Biochemist: The target is a hemerythrin-like domain-containing protein from Pseudomonadota, or possibly one domain of it: MAMNKSHAPAAQKGVLGMLIDDHREAQRLFKEFKSAKDPARQEEIVRHACTALTAHTKIEEEHFYPFLRDADADAFGSLLDEATVEHASAKDLIAQLEAMKPADDLYEAHFTVLGEYTNHHIKEEEDELFPKVIDKAIDLRGLEKPMEDTRREAMSAKASA

The starting design is a minibinder of 72 residues: MSEEERRERYREIVRKQFRVASEALGSRDAEPDGEFERLLDEYLDVLRDESDGEEVLRAQRRLIELMLRLFQ

The predicted pose of the binder on its target:
């Protein structure tokens, strides 16, 4: 079941809401790709998703995951280790897709796999990690600004290209 | 968690990724072969050794390229 950000307590709502918004945007793009027939539109969707996912993984790896591991390594370490492996797979697929064009033979296959891997990752976070953060009453409010700043910077870097 | 336990968890994650991808691309009968397992061991070695990001990406690329070939 998808996490509803409006029900998160105040101490977690800002950060988890930001992450869930990213998750929904990624899911929307994967769904749009499935019905896109025009190569130019396909490339737009893929470029957008790759940029958004790059920024999303960056805020998680630079801020969210280290904070959780510092707060309670026993509680979170296993889930964060799994997320790290999932991020490595996504980063490779993103790097390959950014070097490809829609005419390339396995373009659609690469993006399909990225989408399925991302959806699995999202499900693990929303079903397991985020509820545990809430159950442990981890105060995330200090991460809001650093994560927003990092996300904005990562998104801006891609737009300038 | 011991390094051996962590390694086994990472192995299971990547094997799950194989199954997820095979189902998504309609290749449900595809199975990891000996080459996939060998490349998986290499990837897990790279992760254990805390290799630089480029080396991690190269190892992951080999796995993904083989996986997609097996789905053909």

Where do the two meet?

Structural biologist: On a mostly helical surface of the target, with one stretch running from Ser78 to Gln96 and another from Ala109 to His120. Acidic residues such as Asp81, Glu82 and Asp92 share it with the nonpolar side chains of Val85, Ala88, Leu93 and Val113 and the ring of Tyr117. The binder lays its first and third helices against this surface. Every structure and effect we discuss is computed, and none has been confirmed by experiment.

Biochemist: What does the replacement Arg9Met do to the binder?

Structural biologist: It is predicted to be deleterious. In the starting design, Arg9 on the first helix hydrogen-bonds to the target's Ser78 and forms a salt bridge with its Glu82. Methionine is long but uncharged and can supply neither interaction, which may account for the loss. The mutant cannot be placed reliably on the target, so its contacts are unknown. The starting design remains the running best.

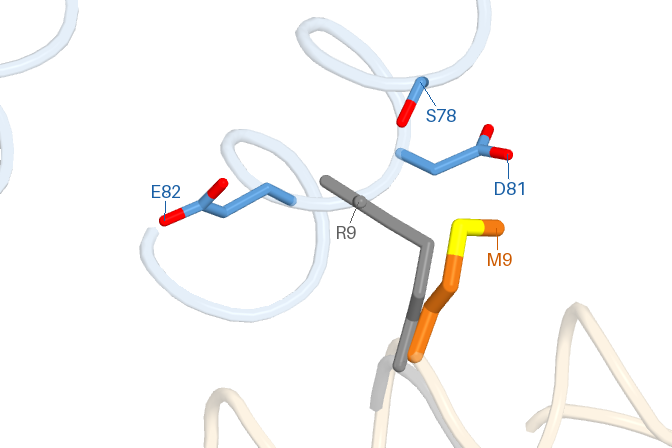
Arg9Met, overlaid on the earlier design's pose, with the old side chain in gray, the new one in orange and the target's Ser78, Asp81 and Glu82 in blue. Here and below, any dashes link polar atoms that lie close in one sampled model; only those that persist from model to model count as bonds in the text.

Biochemist: And Gln60Leu, on the third helix?

Structural biologist: That is predicted to strengthen binding. Gln60 rests against the target's Ala88 and Ser89 and hydrogen-bonds to the serine, whereas leucine keeps only the Ala88 contact. The binder also loses the salt bridge from Arg9 to the target's Glu82 and the contact from Leu57 to the target's Lys91. Those losses do not explain a gain, though a nonpolar side chain may simply sit more comfortably beside the alanine's methyl group. This mutant becomes the running best.

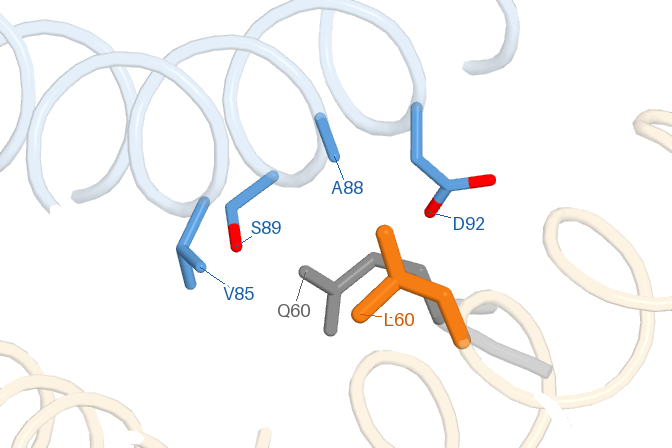
Gln60Leu beside the target's Val85, Ala88, Ser89 and Asp92.

Biochemist: With Leu60 in place, how does Met67Leu fare?

Structural biologist: It is predicted to be strongly deleterious. Met67, on the third helix, only grazes the target's Tyr117, yet the leucine mutant has no dependable bound arrangement. So faint a contact hardly explains the effect. Perhaps flexible methionine fits a space that branched leucine cannot. Met67 stays.

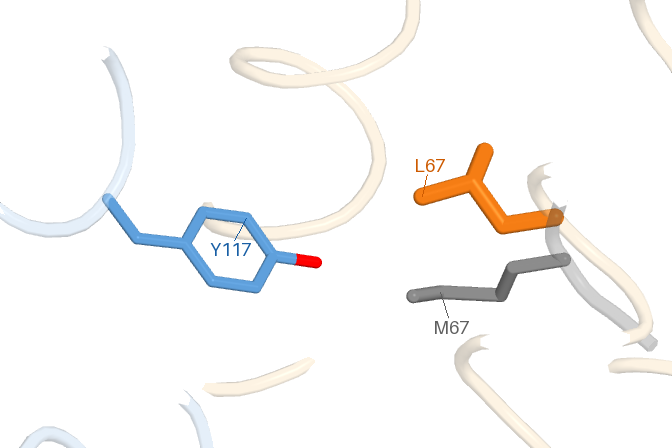
Met67Leu and the target's Tyr117.

Biochemist: What about Val20Ile, on the first helix?

Structural biologist: The prediction is for much stronger binding. Val20 lies against the target's Glu116 and Tyr117, and isoleucine keeps those contacts while also reaching His120. Its extra carbon plausibly fills a gap beside the histidine ring in this design. The running best now carries Val20Ile + Gln60Leu.

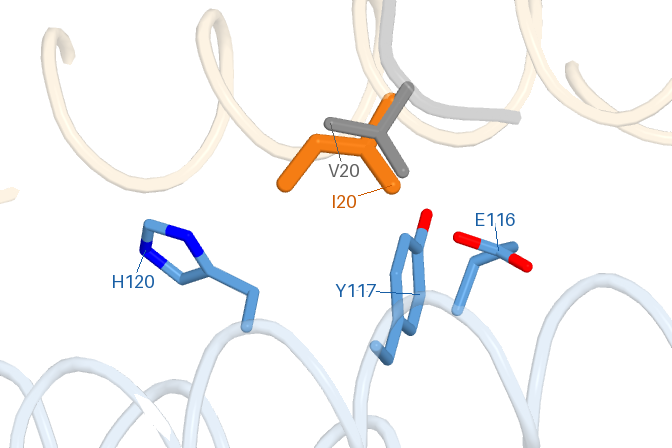
Val20Ile with the target's Glu116, Tyr117 and His120.

Biochemist: Does Arg6Gln change anything?

Structural biologist: It is predicted to be neutral. Arg6, near the start of the first helix, forms a salt bridge with the target's Asp81, and glutamine makes a hydrogen bond to the same residue. An uncharged polar partner seems to serve about as well here. The running best keeps Arg6.

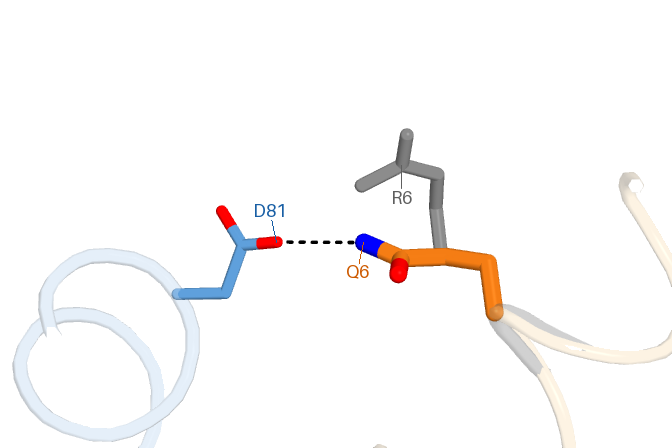
Arg6Gln next to the target's Asp81.

Biochemist: What happens with Leu60Glu?

Structural biologist: Binding is predicted to weaken. Glutamate keeps leucine's contact with the target's Ala88 and recovers the packing and hydrogen bond that glutamine had with Ser89. The binder's Leu57 also gains a contact with the target's Asp92. A likely cost is that a negative charge is partly shielded from water close to that aspartate. Both polar residues bond to Ser89 and both do worse than leucine, so Leu60 is retained.

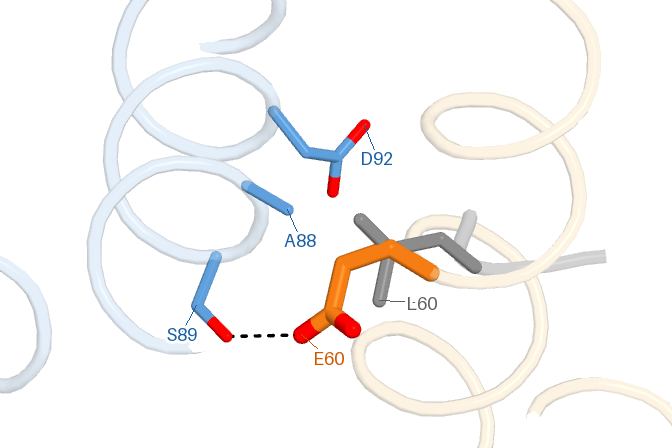
Leu60Glu near the target's Ala88, Ser89 and Asp92.

Biochemist: How does Gln17Val come out?

Structural biologist: It is predicted to weaken binding greatly. Gln17 reaches from the first helix to both stretches of the site, hydrogen-bonding to the target's Ser89 and lying against Tyr117, with which it also makes a backbone hydrogen bond. Valine is shorter and its side chain has no polar group, so it probably cannot span them. No trustworthy pose emerges for the mutant, and Gln17 stays.

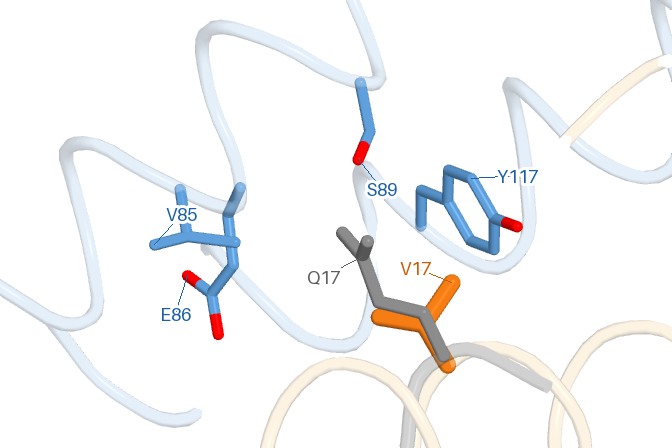
Gln17Val among the target's Val85, Glu86, Ser89 and Tyr117.

Biochemist: And its neighbor, with Phe18Leu?

Structural biologist: That replacement is predicted to be highly deleterious. Phenylalanine and leucine alike make only marginal contact with the target's Tyr117, so the interface offers no explanation. The ring might help support the binder's own helices, but that is conjecture. The running best keeps Phe18.

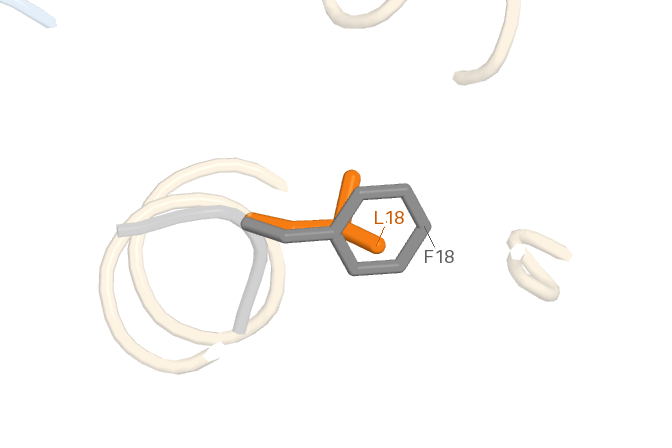
Phe18Leu, with no target residue close enough to be drawn.

Biochemist: Back on the third helix, what does Arg61Ile do?

Structural biologist: It is predicted to weaken binding sharply. In the running best, Arg61 lies along the target's Asp92 and Gln96 and forms a salt bridge with the aspartate. Isoleucine has neither the charge nor the reach, which probably makes it a poor match for this polar patch. How the mutant would sit on the target is uncertain, and it is not carried forward.

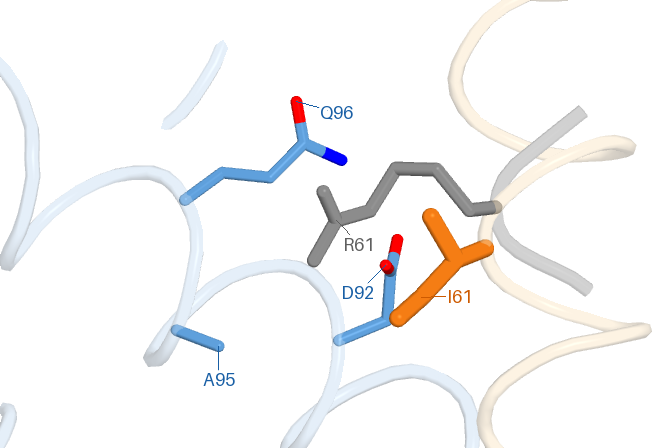
Arg61Ile with the target's Asp92, Ala95 and Gln96.

Biochemist: And Leu68Phe, farther along that helix?

Structural biologist: This one is predicted to be beneficial. Leu68 touches the target's Ala109, His110 and Val113, and phenylalanine holds those while extending to Leu93. The broad ring appears to cover this largely nonpolar patch better, even though the binder's Ile64 loses touch with the target's Leu93, and the binder's Gln72 with the target's Leu106. The running best becomes Val20Ile + Gln60Leu + Leu68Phe.

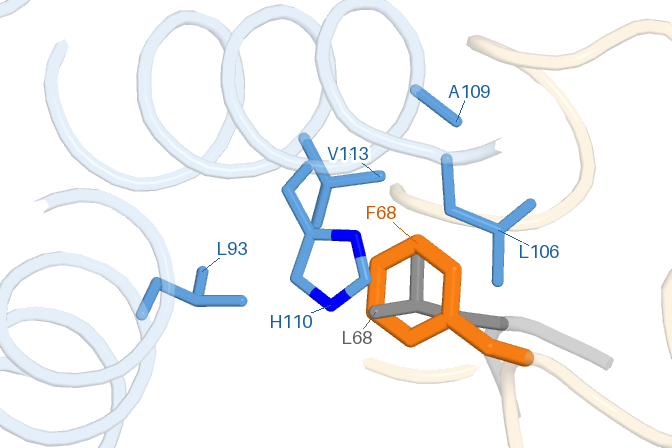
Leu68Phe amid the target's Leu93, Leu106, Ala109, His110 and Val113.

Biochemist: What is the effect of Leu60Trp?

Structural biologist: It is predicted to be strongly deleterious. Leu60 now contacts the target's Ala88 and Asp92. Tryptophan keeps Asp92 but trades Ala88 for Val85 and Ser89, while the binder's Ile64 regains the target's Leu93. The indole may be too bulky to settle where leucine does, which suggests that size matters here as well as nonpolar character. Leu60 remains.

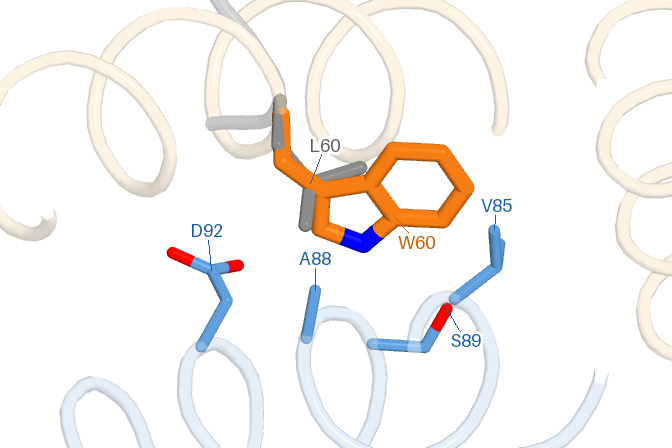
Leu60Trp beside the target's Val85, Ala88, Ser89 and Asp92.

Biochemist: How about Phe68Ile?

Structural biologist: Weaker binding is predicted. Isoleucine touches only the target's His110, giving up Leu93, Ala109 and Val113. The binder's Ile64 and Gln72 recover their respective contacts with the target's Leu93 and Leu106, apparently without making up the difference. That fits the idea that this patch favors a broad side chain, and Phe68 is kept.

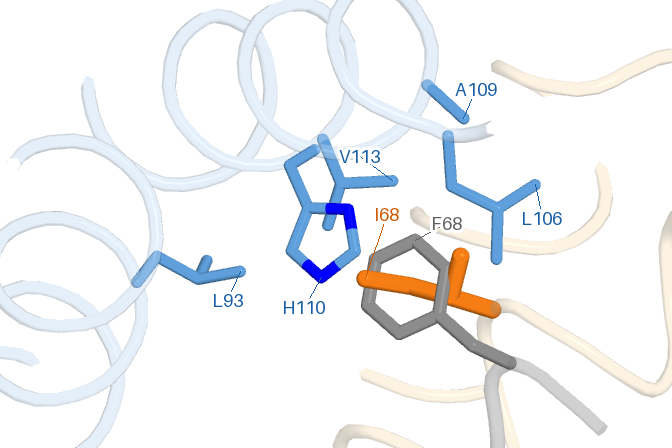
Phe68Ile with the target's Leu93, Leu106, Ala109, His110 and Val113.

Biochemist: What does Arg28Pro do?

Structural biologist: It is predicted to leave binding about the same. Position 28 lies in a binder loop, and neither residue makes lasting contact with the target. Proline restricts the backbone, but this loop seems to accommodate it. The running best is unchanged.

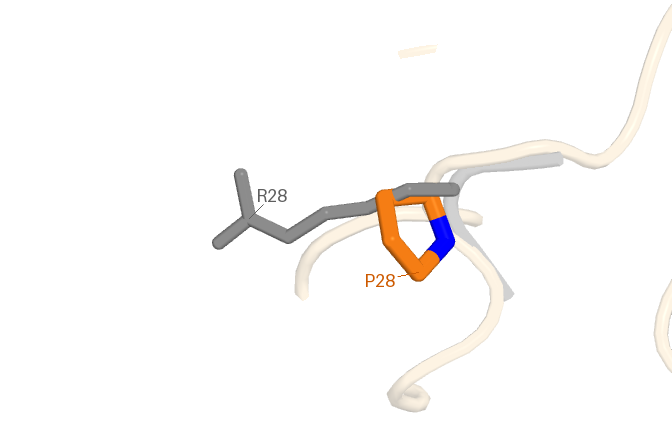
Arg28Pro, with no target residue near enough to appear.

Biochemist: And Tyr10Trp, on the first helix?

Structural biologist: That is predicted to be neutral. Tyr10 leans on the target's Asp81 and Val85, while tryptophan contacts Val85 alone. Either aromatic ring may cover the valine adequately, with the aspartate contact adding little. Tyr10 stays.

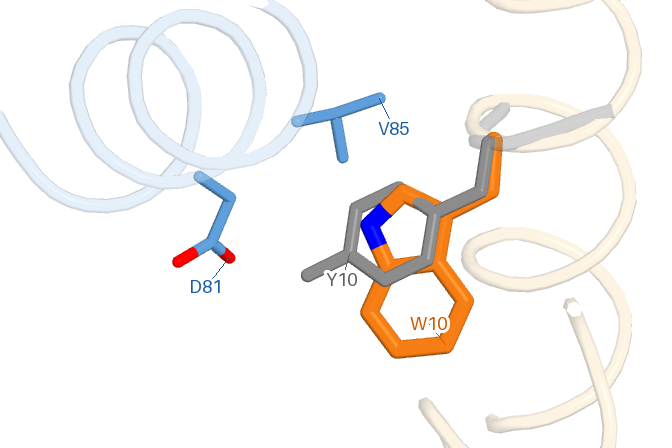
Tyr10Trp near the target's Asp81 and Val85.

Biochemist: How does Leu66His fare?

Structural biologist: Predicted binding is essentially unchanged. Although position 66 is on the third helix, neither side chain engages the target consistently, which may be why a more polar residue is tolerated. The binder's Arg9 picks up a contact with the target's Glu82, to no evident advantage. Leu66 is retained.

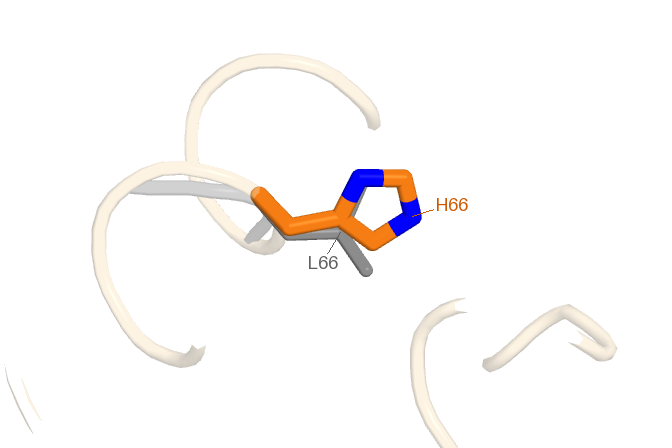
Leu66His, with no target residue within drawing distance.

Biochemist: What about Ile20Val, which restores the original residue?

Structural biologist: It is predicted to be neutral. Valine keeps the target's Glu116 and Tyr117 and loses His120, undoing the contact that came with the large earlier gain. The contacts do not explain this asymmetry. The binder has since acquired Phe68, which might make it less dependent on position 20, or the earlier prediction may overstate the benefit. Ile20 stays, but its advantage in this background is doubtful.

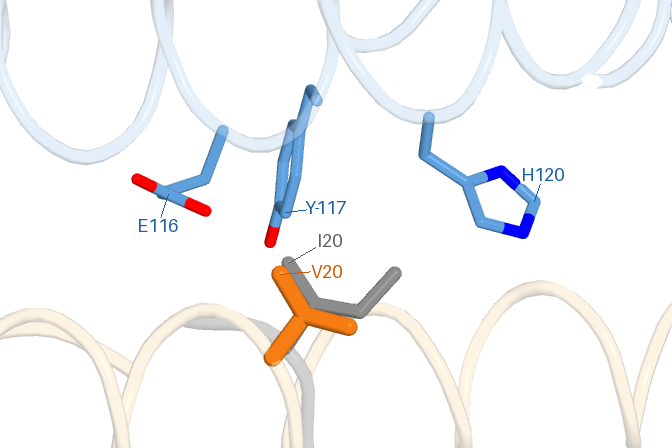
Ile20Val with the target's Glu116, Tyr117 and His120.

Biochemist: Which design comes out best overall?

Structural biologist: The one carrying Val20Ile + Gln60Leu + Leu68Phe. It is predicted to bind far more strongly than the starting design, and its interface is modelled with confidence. Its sequence is: MSEEERRERYREIVRKQFRIASEALGSRDAEPDGEFERLLDEYLDVLRDESDGEEVLRALRRLIELMFRLFQ

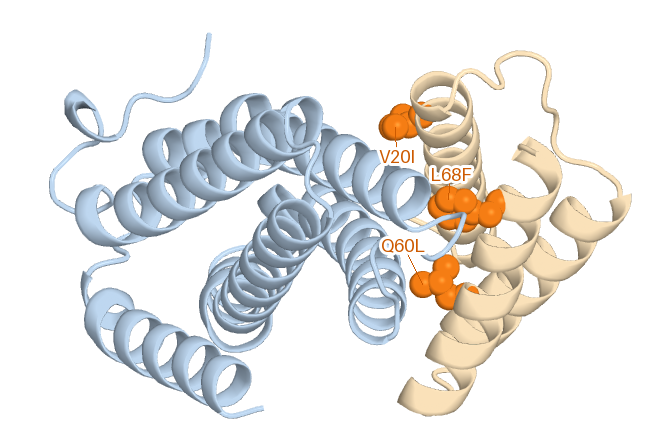
The whole final complex, with the target in pale blue, the binder in pale orange and the side chains of Val20Ile + Gln60Leu + Leu68Phe as orange spheres.

Biochemist: So what does this target want from a binder?

Structural biologist: The predictions favor well-fitted nonpolar side chains alongside specific polar anchors. On the binder's third helix, that means a medium-sized leucine at 60 against the target's Ala88, arginine at 61 paired with its Asp92, and phenylalanine at 68 across its Leu93, Ala109, His110 and Val113. On the first helix, they favor glutamine at 17 between the target's Ser89 and Tyr117, and isoleucine at 20, although valine does about as well once Phe68 is present. The binder's Ile13, Lys16, Ala21, Ala24, Leu25 and Ile64 also line the modelled interface, but no mutant tests them.

The predictions disfavor glutamine, glutamate or bulky tryptophan at binder position 60, smaller aliphatic residues at 68, and the nonpolar replacements tried for Arg9, Gln17 and Arg61. They leave room for change at positions 6, 10, 28 and 66. They also favor keeping the binder's Phe18 and Met67, which hardly meet the target, yet where leucine is predicted to weaken binding greatly.